Sixteen questions on a nanobody and a bacterial protein surface

The target is a cytoplasmic protein from the bacterium Archangium, and the sequence below may be only one of its domains. The binder is a nanobody, a single antibody domain that grips mainly with three loops, CDR1, CDR2 and CDR3. Structures and outcomes alike are computed here, not measured, so every statement about binding is a prediction.

Target sequence: MFRRVRLNRMLGLGVVALAGLLTACGGELPQGGTAELASSAAALEAETARPKAMIVYSPKGKVSDDGFVNLGAPENLGGEVLEGNPQIFARIDYARGPVAAGLFKATKGKIRIHFPFTEHATILEGEVTLTDEAGNTHKYKAGDSYFIRQGQVILWEVKGKEVIKSFFNTVEAP

Starting nanobody sequence: QVQLVESGGGLVQAGGSLRLSCAASGSLEDFFFVGWYRQAPGKQRELVAAIILGRIIIYADSVKGRFTLSRDNAKNTVYLQMNSLKPEDTAVYYCNVFGQEQYWGQGTQVTVSS

The two are predicted to dock like this:
Amino acid sequence: MFRRVRLNRMLGLGVVALAGLLTACGGELPQGGTAELASSAAALEAETARPKAMIVYSPKGKVSDDGFVNLGAPENLGGEVLEGNPQIFARIDYARGPVAAGLFKATKGKIRIHFPFTEHATILEGEVTLTDEAGNTHKYKAGDSYFIRQGQVILWEVKGKEVIKSFFNTVEAP
Amino acid sequence: QVQLVESGGGLVQAGGSLRLSCAASGSLEDFFFVGWYRQAPGKQRELVAAIILGRIIIYADSVKGRFTLSRDNAKNTVYLQMNSLKPEDTAVYYCNVFGQEQYWGQGTQVTVSS
């Protein structure tokens, strides 16, 4: 029943603040010596098989919906919804240990977020207005980036249909 | 292709304890999200507990203080220690991991009798 599910309603978590789940990589393989590695050390392929293609995050076009996992409502994930009924989605392009990169989508609404990781993000589609604990408010549109440190509390407001961002985040060492 | 094998479910009286295990055939370090869901008959599947980015641990409000999530990266295994069990904890518990791909276990039944 539960083998591989591309579109399950995955109820992530305070991850909304974070970014959620999913999806297949761009399928890149190492060059040179590949046959030898495949025959003698299939167990090493994940560690030694680096992709050859970069992943492009462009604010100049429409982001494909492919690979997004529906994470449901932020409340189901420990987020605090202040207005509306926002839904969240994520596509994970890379994850290892404390580090992840990928895409995040949120629909219309207002959420209070306690950032559990340090994140750099760029808006690819739509707009989001962020307010920090110092009371600074900034509207981010396609092409704009932010940097938020682990532990910051951010008011996240989407007034349009949705916003999509690319992100790189890490959990800082204690 | 990662396979997840749950174990440790069973029948227990209210107030008792169980420990669920989920052994993965690959490295748990490759997943953004590693955790447990449950589904009771006639209800939607709900999150129980998860580890995010190997460090952030979250619990559903209904289990906070009673359940403890942990993992052993050397064994590629995640554990759910369930204490002070209640009849409303009766469900099928599913292991879930999520990164570039999502995988689910087949589920293990937990039944808590009054």
């Amino acid at each position: 029943m539960f083998r591989r599910v591309r579109l399950n309603r995955m109820l992530g978590l305070g991850v909304v603040a974070l970014a959620g789940l999913l999806t297949a990589c761009g399928g890149e393989l190492p060059q040179g010596g590949t046959a030898e590695l495949a025959s003698s050390a299939a167990a090493l392929e994940a560690e030694t098989a680096r992709p050859k293609a970069m992943i492009v995050y462009s604010p100049k076009g429409k982001v494909s919906d492919d690979g997004f996992v529906n994470l449901g409502a932020p409340e189901n994930l420990g987020g605090e919804v202040l207005e509306g009924n926002p839904q969240i989605f994520a596509r994970i392009d890379y994850a290892r240990g404390p580090v992840a990169a990928g895409l995040f989508k949120a629909t219309k609404g207002k959420i209070r977020i306690h950032f559990p990781f340090t994140e750099h993000a760029t808006i690819l589609e739509g707009e989001v207005t962020l307010t920090d604990e110092a009371g600074n408010t900034h509207k981010y549109k396609a092409g704009d980036s932010y940097f938020i440190r682990q532990g910051q509390v951010i008011l996240w407001e989407v007034k349009g249909k949705e916003v999509i961002k690319s992100f790189f985040n890490t959990v800082e060492a204690p | 292709q990662v396979q997840l094998v749950e174990s440790g479910g069973g029948l227990v009286q209210a107030g008792g304890s169980l420990r669920l295990s989920c052994a993965a055939s690959g490295s748990l370090e490759d997943f953004f999200f590693v955790g447990w869901y449950r589904q009771a008959p006639g209800k939607q599947r709900e999150l129980v507990a998860a580890i995010i980015l190997g460090r952030i641990i979250i619990y559903a409000d209904s289990v906070k203080g009673r359940f403890t999530l942990s993992r052993d990266n050397a064994k590629n295994t995640v554990y759910l220690q369930m204490n002070s069990l209640k009849p409303e904890d009766t469900a099928v518990y599913y292991c879930n991991v999520f990164g570039q791909e999502q995988y689910w276990g087949q589920g293990t039944q937990v039944t808590v009798s009054s």

Both chains are numbered sequentially as shown. The site on the target combines a greasy strand surface (V69, L71, I92), a stretch running from D93 through R96 and P98 to A100, a turn at E75 to G78, and a nearby patch with P116, F117 and V171. In the starting model, binder F32 and F98 cover I92, binder L53 and I56 reach the proline and valine patch, and binder D30 forms a salt bridge with target R96.

Each question below makes one or two changes to the reference, meaning the best-ranked design so far. Try to guess each outcome before reading the answer.

The starting nanobody is the first reference. Its I58, in CDR2, has no steady contact with the target. What follows from I to N at position 58?

Prediction: the design ranks better, and N58 becomes part of the reference. The pose shifts, and the N58 side chain now hydrogen-bonds to the backbone of target N76. A likely reason is that a polar amide can use exposed backbone where a greasy side chain has nothing to pack against.

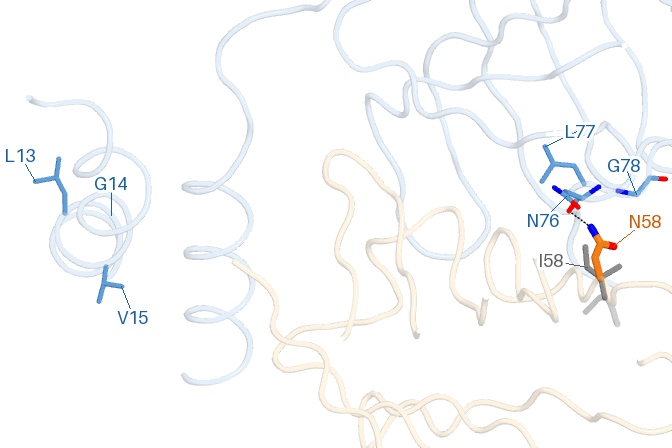
I to N at position 58, with the old side chain gray, the new one orange and target residues including N76, L77 and G78 blue. In every panel, a dashed line is a polar contact in that particular model; only those that persist from model to model count as bonds in the text.

Two aromatic residues come next. F32 in CDR1 packs against target I92 and A100, while F98 in CDR3 packs against V69, L71, A90 and I92. What do F to H at position 32 and F to Y at position 98 do together?

Prediction: the design ranks far worse, and the reference stays as it is. The model finds no dependable placement for the binder, so there are no new contacts to interpret. Both changes add polarity to side chains that sat among greasy target residues, which may be the trouble, but the pair cannot show which one matters more.

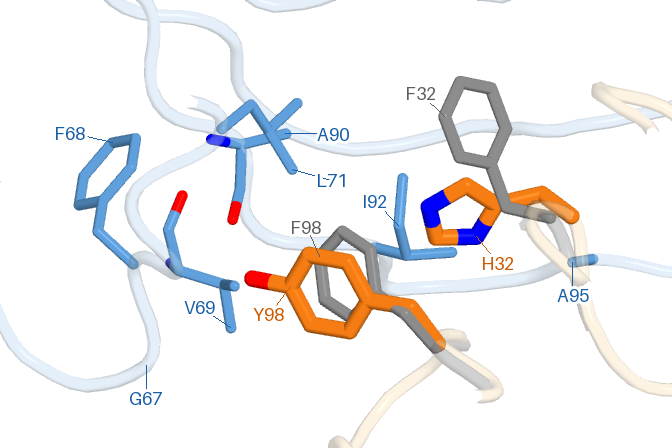
F to H at position 32 and F to Y at position 98, laid onto the earlier design's pose near target V69, L71, A90 and I92.

F98 still covers V69, L71, A90 and I92, and I52 in CDR2 packs against target L77. What if I becomes Y at position 52 and F becomes L at position 98?

Prediction: this design ranks better, and both changes join the reference. Y52 keeps the packing on L77, and L98 holds V69 and I92 while giving up L71 and A90. Binder Q102 also loses its packing on V69. Perhaps the smaller L98 suits the greasy strands well enough without an aromatic ring, though the gain belongs to the pair.

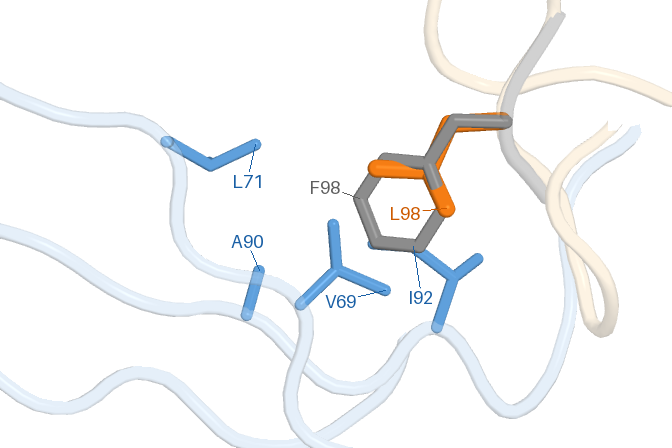
F to L at position 98, beside target V69, L71, A90 and I92.

L53 in CDR2 packs against a broad patch of the target: P98, V99, A100, F117, N169 and V171. N58 hydrogen-bonds through its side chain to the backbone of E75 and N76. How does the design fare with L to G at position 53 and N to D at position 58?

Prediction: it ranks worse, so the reference is unchanged. G53 only grazes G97, P98 and V171, and D58 has no steady contact. The pose shifts, with F32 moving off I92 and towards P98, V99 and F117, while Y52 and I56 lose packing. Glycine has no side chain to fill a greasy patch, which probably contributes, but the share due to D58 is unknown.

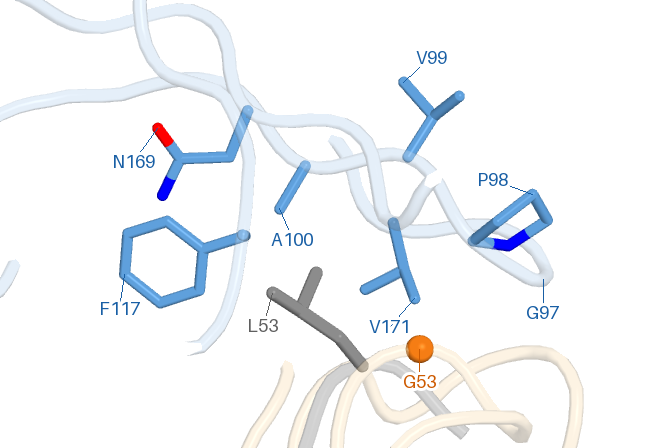
L to G at position 53, near target P98, V99, A100, F117 and V171.

L98 alone is now in question. It packs against target V69 and I92. Does its close relative serve as well, with L to I at position 98?

Prediction: the design ranks about level with the reference, which is kept. I98 still packs on V69 but no longer on I92, while Q102 regains packing on V69. The two side chains are similarly greasy and equal in size, which may be why so little changes.

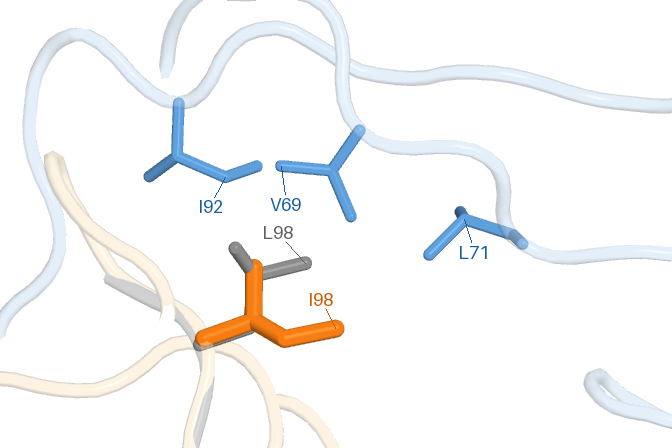
L to I at position 98, with target V69, L71 and I92.

The same residue, with the same contacts on V69 and I92, can also be stripped back. What happens with L to G at position 98?

Prediction: this single change is predicted to destabilize the complex severely; the design ranks far worse and is not carried forward. No dependable pose remains. Since I98 is tolerated, the likely need is for a greasy side chain here, which glycine lacks.

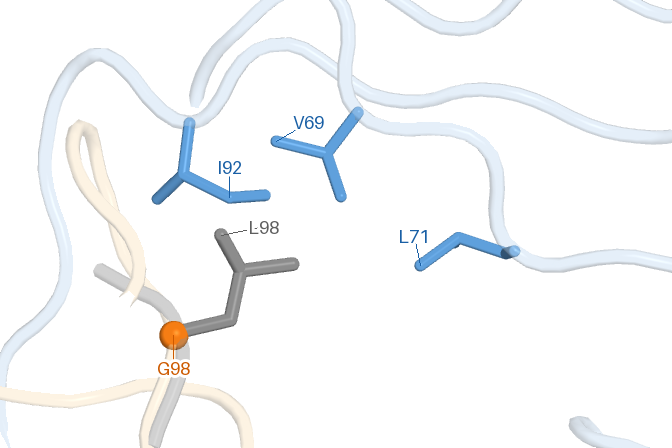
L to G at position 98, laid onto the earlier design's pose near target V69, L71 and I92.

G54 in CDR2 lies lightly against target G97, and N58 hydrogen-bonds to the backbone of E75 and N76. What is the effect of G to N at position 54 with N to T at position 58?

Prediction: the design ranks far worse, and the reference holds. N54 packs more fully on G97, but T58 has no steady contact, the pose shifts, and the salt bridge from D30 to R96 disappears. One possibility is that the added bulk at position 54 disturbs a close approach, but the loss at position 58 could matter as much.

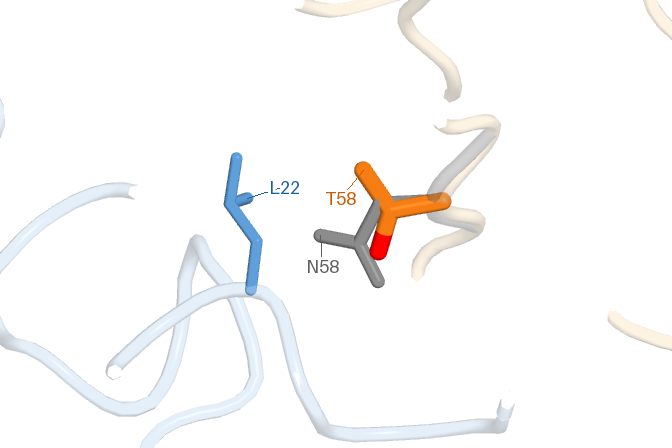
N to T at position 58, with the old binder laid onto the new pose and target L22 drawn.

S27 in CDR1 lightly touches target R96, and G99 in CDR3 lightly touches I92. Where does the design land with S to A at position 27 and G to Y at position 99?

Prediction: far below the reference, which stays in place. A27 touches nothing steadily and Y99 only brushes I92. As the pose shifts, Q100 loses both its hydrogen bond to the D93 backbone and its packing there, though Q102 gains packing on V69. The much larger side chain at position 99 may force the shift, but the paired change leaves this open.

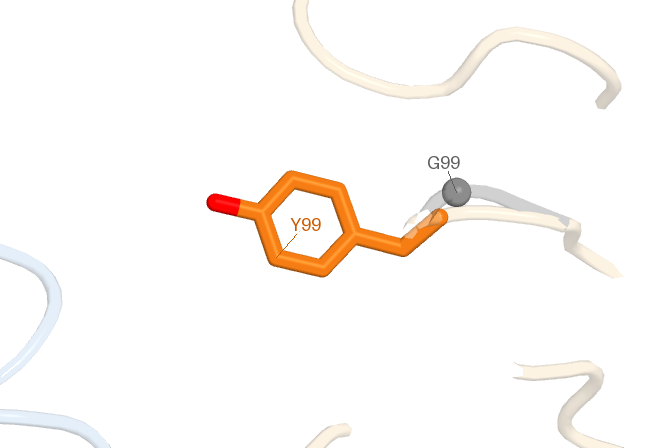
G to Y at position 99, with the old binder laid onto the new pose and no target residue close enough to be drawn.

S27 still sits lightly against target R96. What does a long, positively charged side chain do there, with S to R at position 27?

Prediction: the design ranks worse, and S27 remains in the reference. R27 places a positive charge close to the positive R96, the pose shifts, and D30 loses its salt bridge with R96. Repulsion between like charges is a plausible reason.

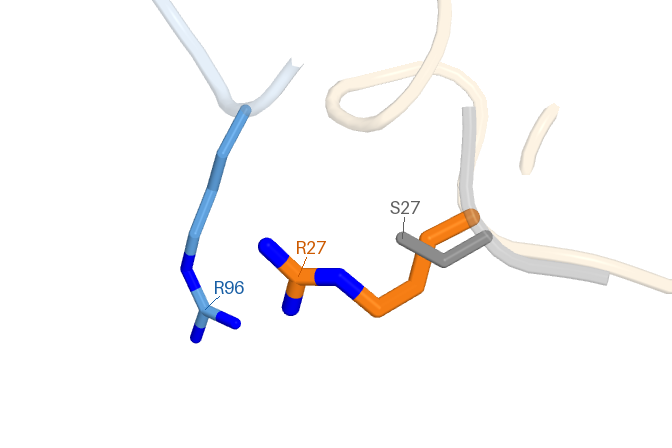
S to R at position 27, with target R96.

F31 in CDR1 makes only slight contact with target A95. Does it matter if the ring goes, with F to L at position 31?

Prediction: it appears to matter a great deal, as the design ranks far worse and the reference is retained. L31 touches A95 as lightly as before, yet the pose shifts and L53 loses its packing on V99 and F117, while Q102 gains V69. The direct contact does not explain so large a drop; losing the aromatic ring may affect how the loop is held.

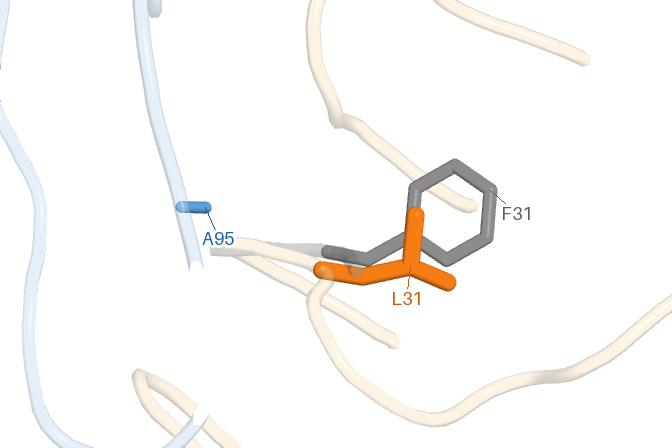
F to L at position 31, beside target A95.

I56 in CDR2 packs against target P116 and V171, and N58 hydrogen-bonds to the backbone of E75 and N76. What becomes of the complex with I to V at position 56 and N to P at position 58?

Prediction: the pair is predicted to destabilize the complex strongly, and the design, ranking far worse, is dropped. The binder takes up a different pose, in which V56 has no steady contact and P58 packs on P116. Proline cannot offer the side-chain hydrogen bond that asparagine makes, a likely part of the problem.

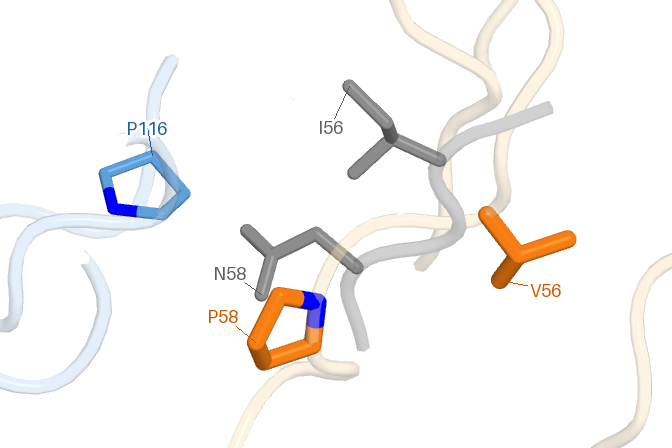
I to V at position 56 and N to P at position 58, with the old binder laid onto the new pose near target P116.

E29 in CDR1 makes a backbone-to-backbone hydrogen bond with target G97, and I56 again packs on P116 and V171. How does the design rank with E to L at position 29 and I to V at position 56?

Prediction: far worse, so neither change is kept. Both positions hold their listed contacts, but the pose shifts, N58 loses its hydrogen bonds and L98 loses I92, with only Q102 gaining V69. The damage shows up away from the changed residues, and the contacts do not reveal which change causes it.

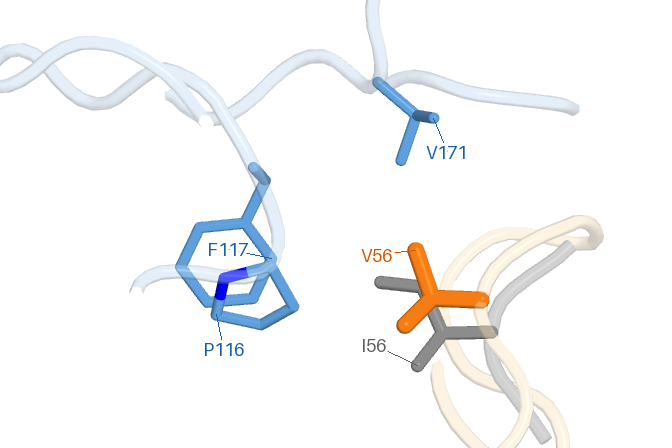
I to V at position 56, with target P116, F117 and V171.

F31, which lightly touches target A95, can also keep its ring and gain a hydroxyl group. What follows from F to Y at position 31?

Prediction: almost nothing; the design ranks about even with the reference, which keeps F31. Y31 touches A95 just as lightly. Together with the poor result for leucine, this suggests that an aromatic side chain is what the position needs.

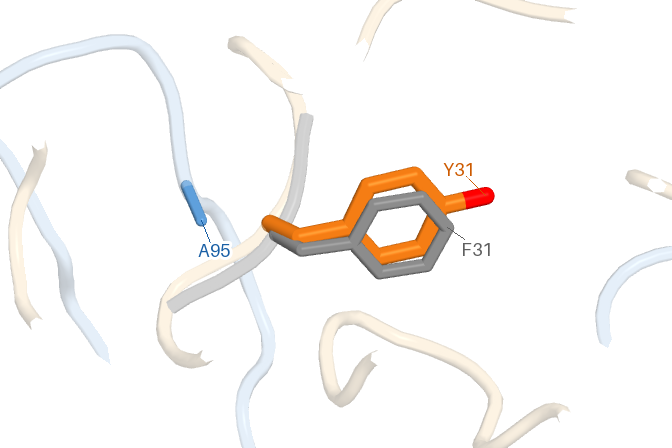
F to Y at position 31, with target A95.

E29 offers its backbone to G97, while the Q100 side chain, in CDR3, hydrogen-bonds to the D93 backbone and packs on D93. What is the result of E to D at position 29 with Q to V at position 100?

Prediction: the design ranks about the same, and the reference is left alone. D29 keeps the backbone hydrogen bond and adds packing on G97; V100 loses the hydrogen bond but still packs on D93. Retained packing may cushion the loss, although the two changes could also offset each other.

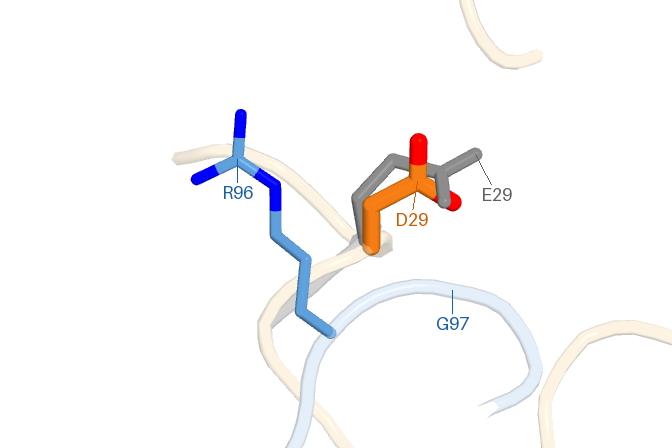
E to D at position 29, near target R96 and G97.

G99 and Q102, both in CDR3, lightly touch target I92 and V69 respectively. What do G to E at position 99 and Q to Y at position 102 bring?

Prediction: the design ranks far worse and is set aside. Y102 does pack on V69, and E99 still only brushes I92. But the pose shifts, costing the D30 salt bridge, the L53 packing on V99 and the Q100 packing on D93. Added bulk in this loop may be hard to accommodate; the pair does not separate the two effects.

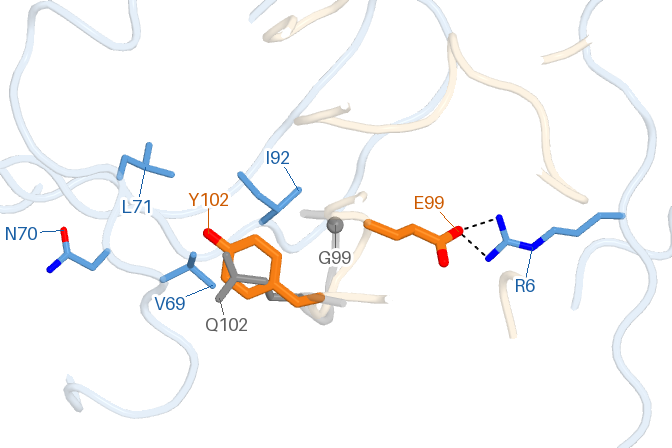
G to E at position 99 and Q to Y at position 102, near target V69, N70, L71 and I92.

Y52 packs against target L77, and its neighbor in CDR2, N58, hydrogen-bonds to the backbone of E75 and N76. What happens with Y to H at position 52 and N to A at position 58?

Prediction: the design ranks far worse, leaving the reference as it was. H52 only grazes L77, A58 only grazes N76, and the pose shifts. Alanine cannot make the side-chain hydrogen bond, and histidine is smaller and more polar than tyrosine, so both may weaken this edge.

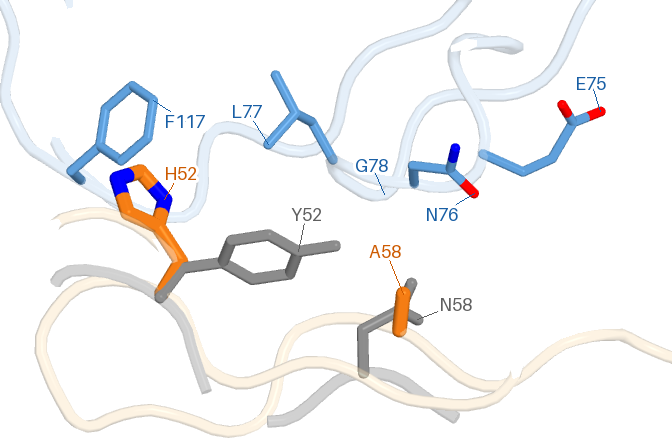
Y to H at position 52 and N to A at position 58, with target E75, N76, L77, G78 and F117.

The best design overall is therefore the start plus three changes: I to N at position 58, I to Y at position 52 and F to L at position 98. It ranks far better than the starting nanobody, and its interface is modelled with confidence.

Final nanobody sequence: QVQLVESGGGLVQAGGSLRLSCAASGSLEDFFFVGWYRQAPGKQRELVAAIYLGRIINYADSVKGRFTLSRDNAKNTVYLQMNSLKPEDTAVYYCNVLGQEQYWGQGTQVTVSS

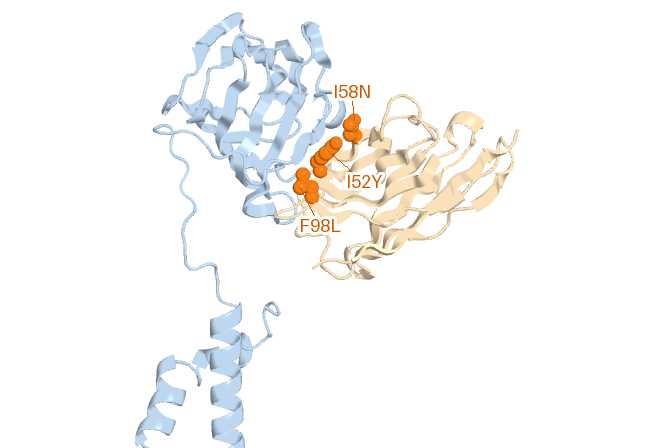
The whole final complex, with the target pale blue, the binder pale orange and the side chains that differ from the start shown as orange spheres.

What does this target want from a binder? The predictions favor a greasy, branched side chain at position 98, facing V69 and I92: leucine and isoleucine rank alike, and glycine fails. They favor an aromatic residue at position 31, where tyrosine matches phenylalanine and leucine does not. At position 58, asparagine beats isoleucine and reaches the backbone of E75 and N76; aspartate, threonine, proline and alanine all appear in losing designs, but always beside a second change.

Other lessons are less certain. Keeping F32, L53, I56 and Y52 as greasy or aromatic contacts looks sensible, yet their replacements were tested only in pairs. D30 is never changed, but its salt bridge with R96 is worth protecting, as it vanishes in several poorly ranked designs. Positions 29 and 100 seem more forgiving, since aspartate and valine there together cost nothing noticeable.

What to avoid is a positive charge at position 27, near R96, and an empty space at position 98. Bulk at positions 54 and 99 is also best treated with caution, though neither was tested alone.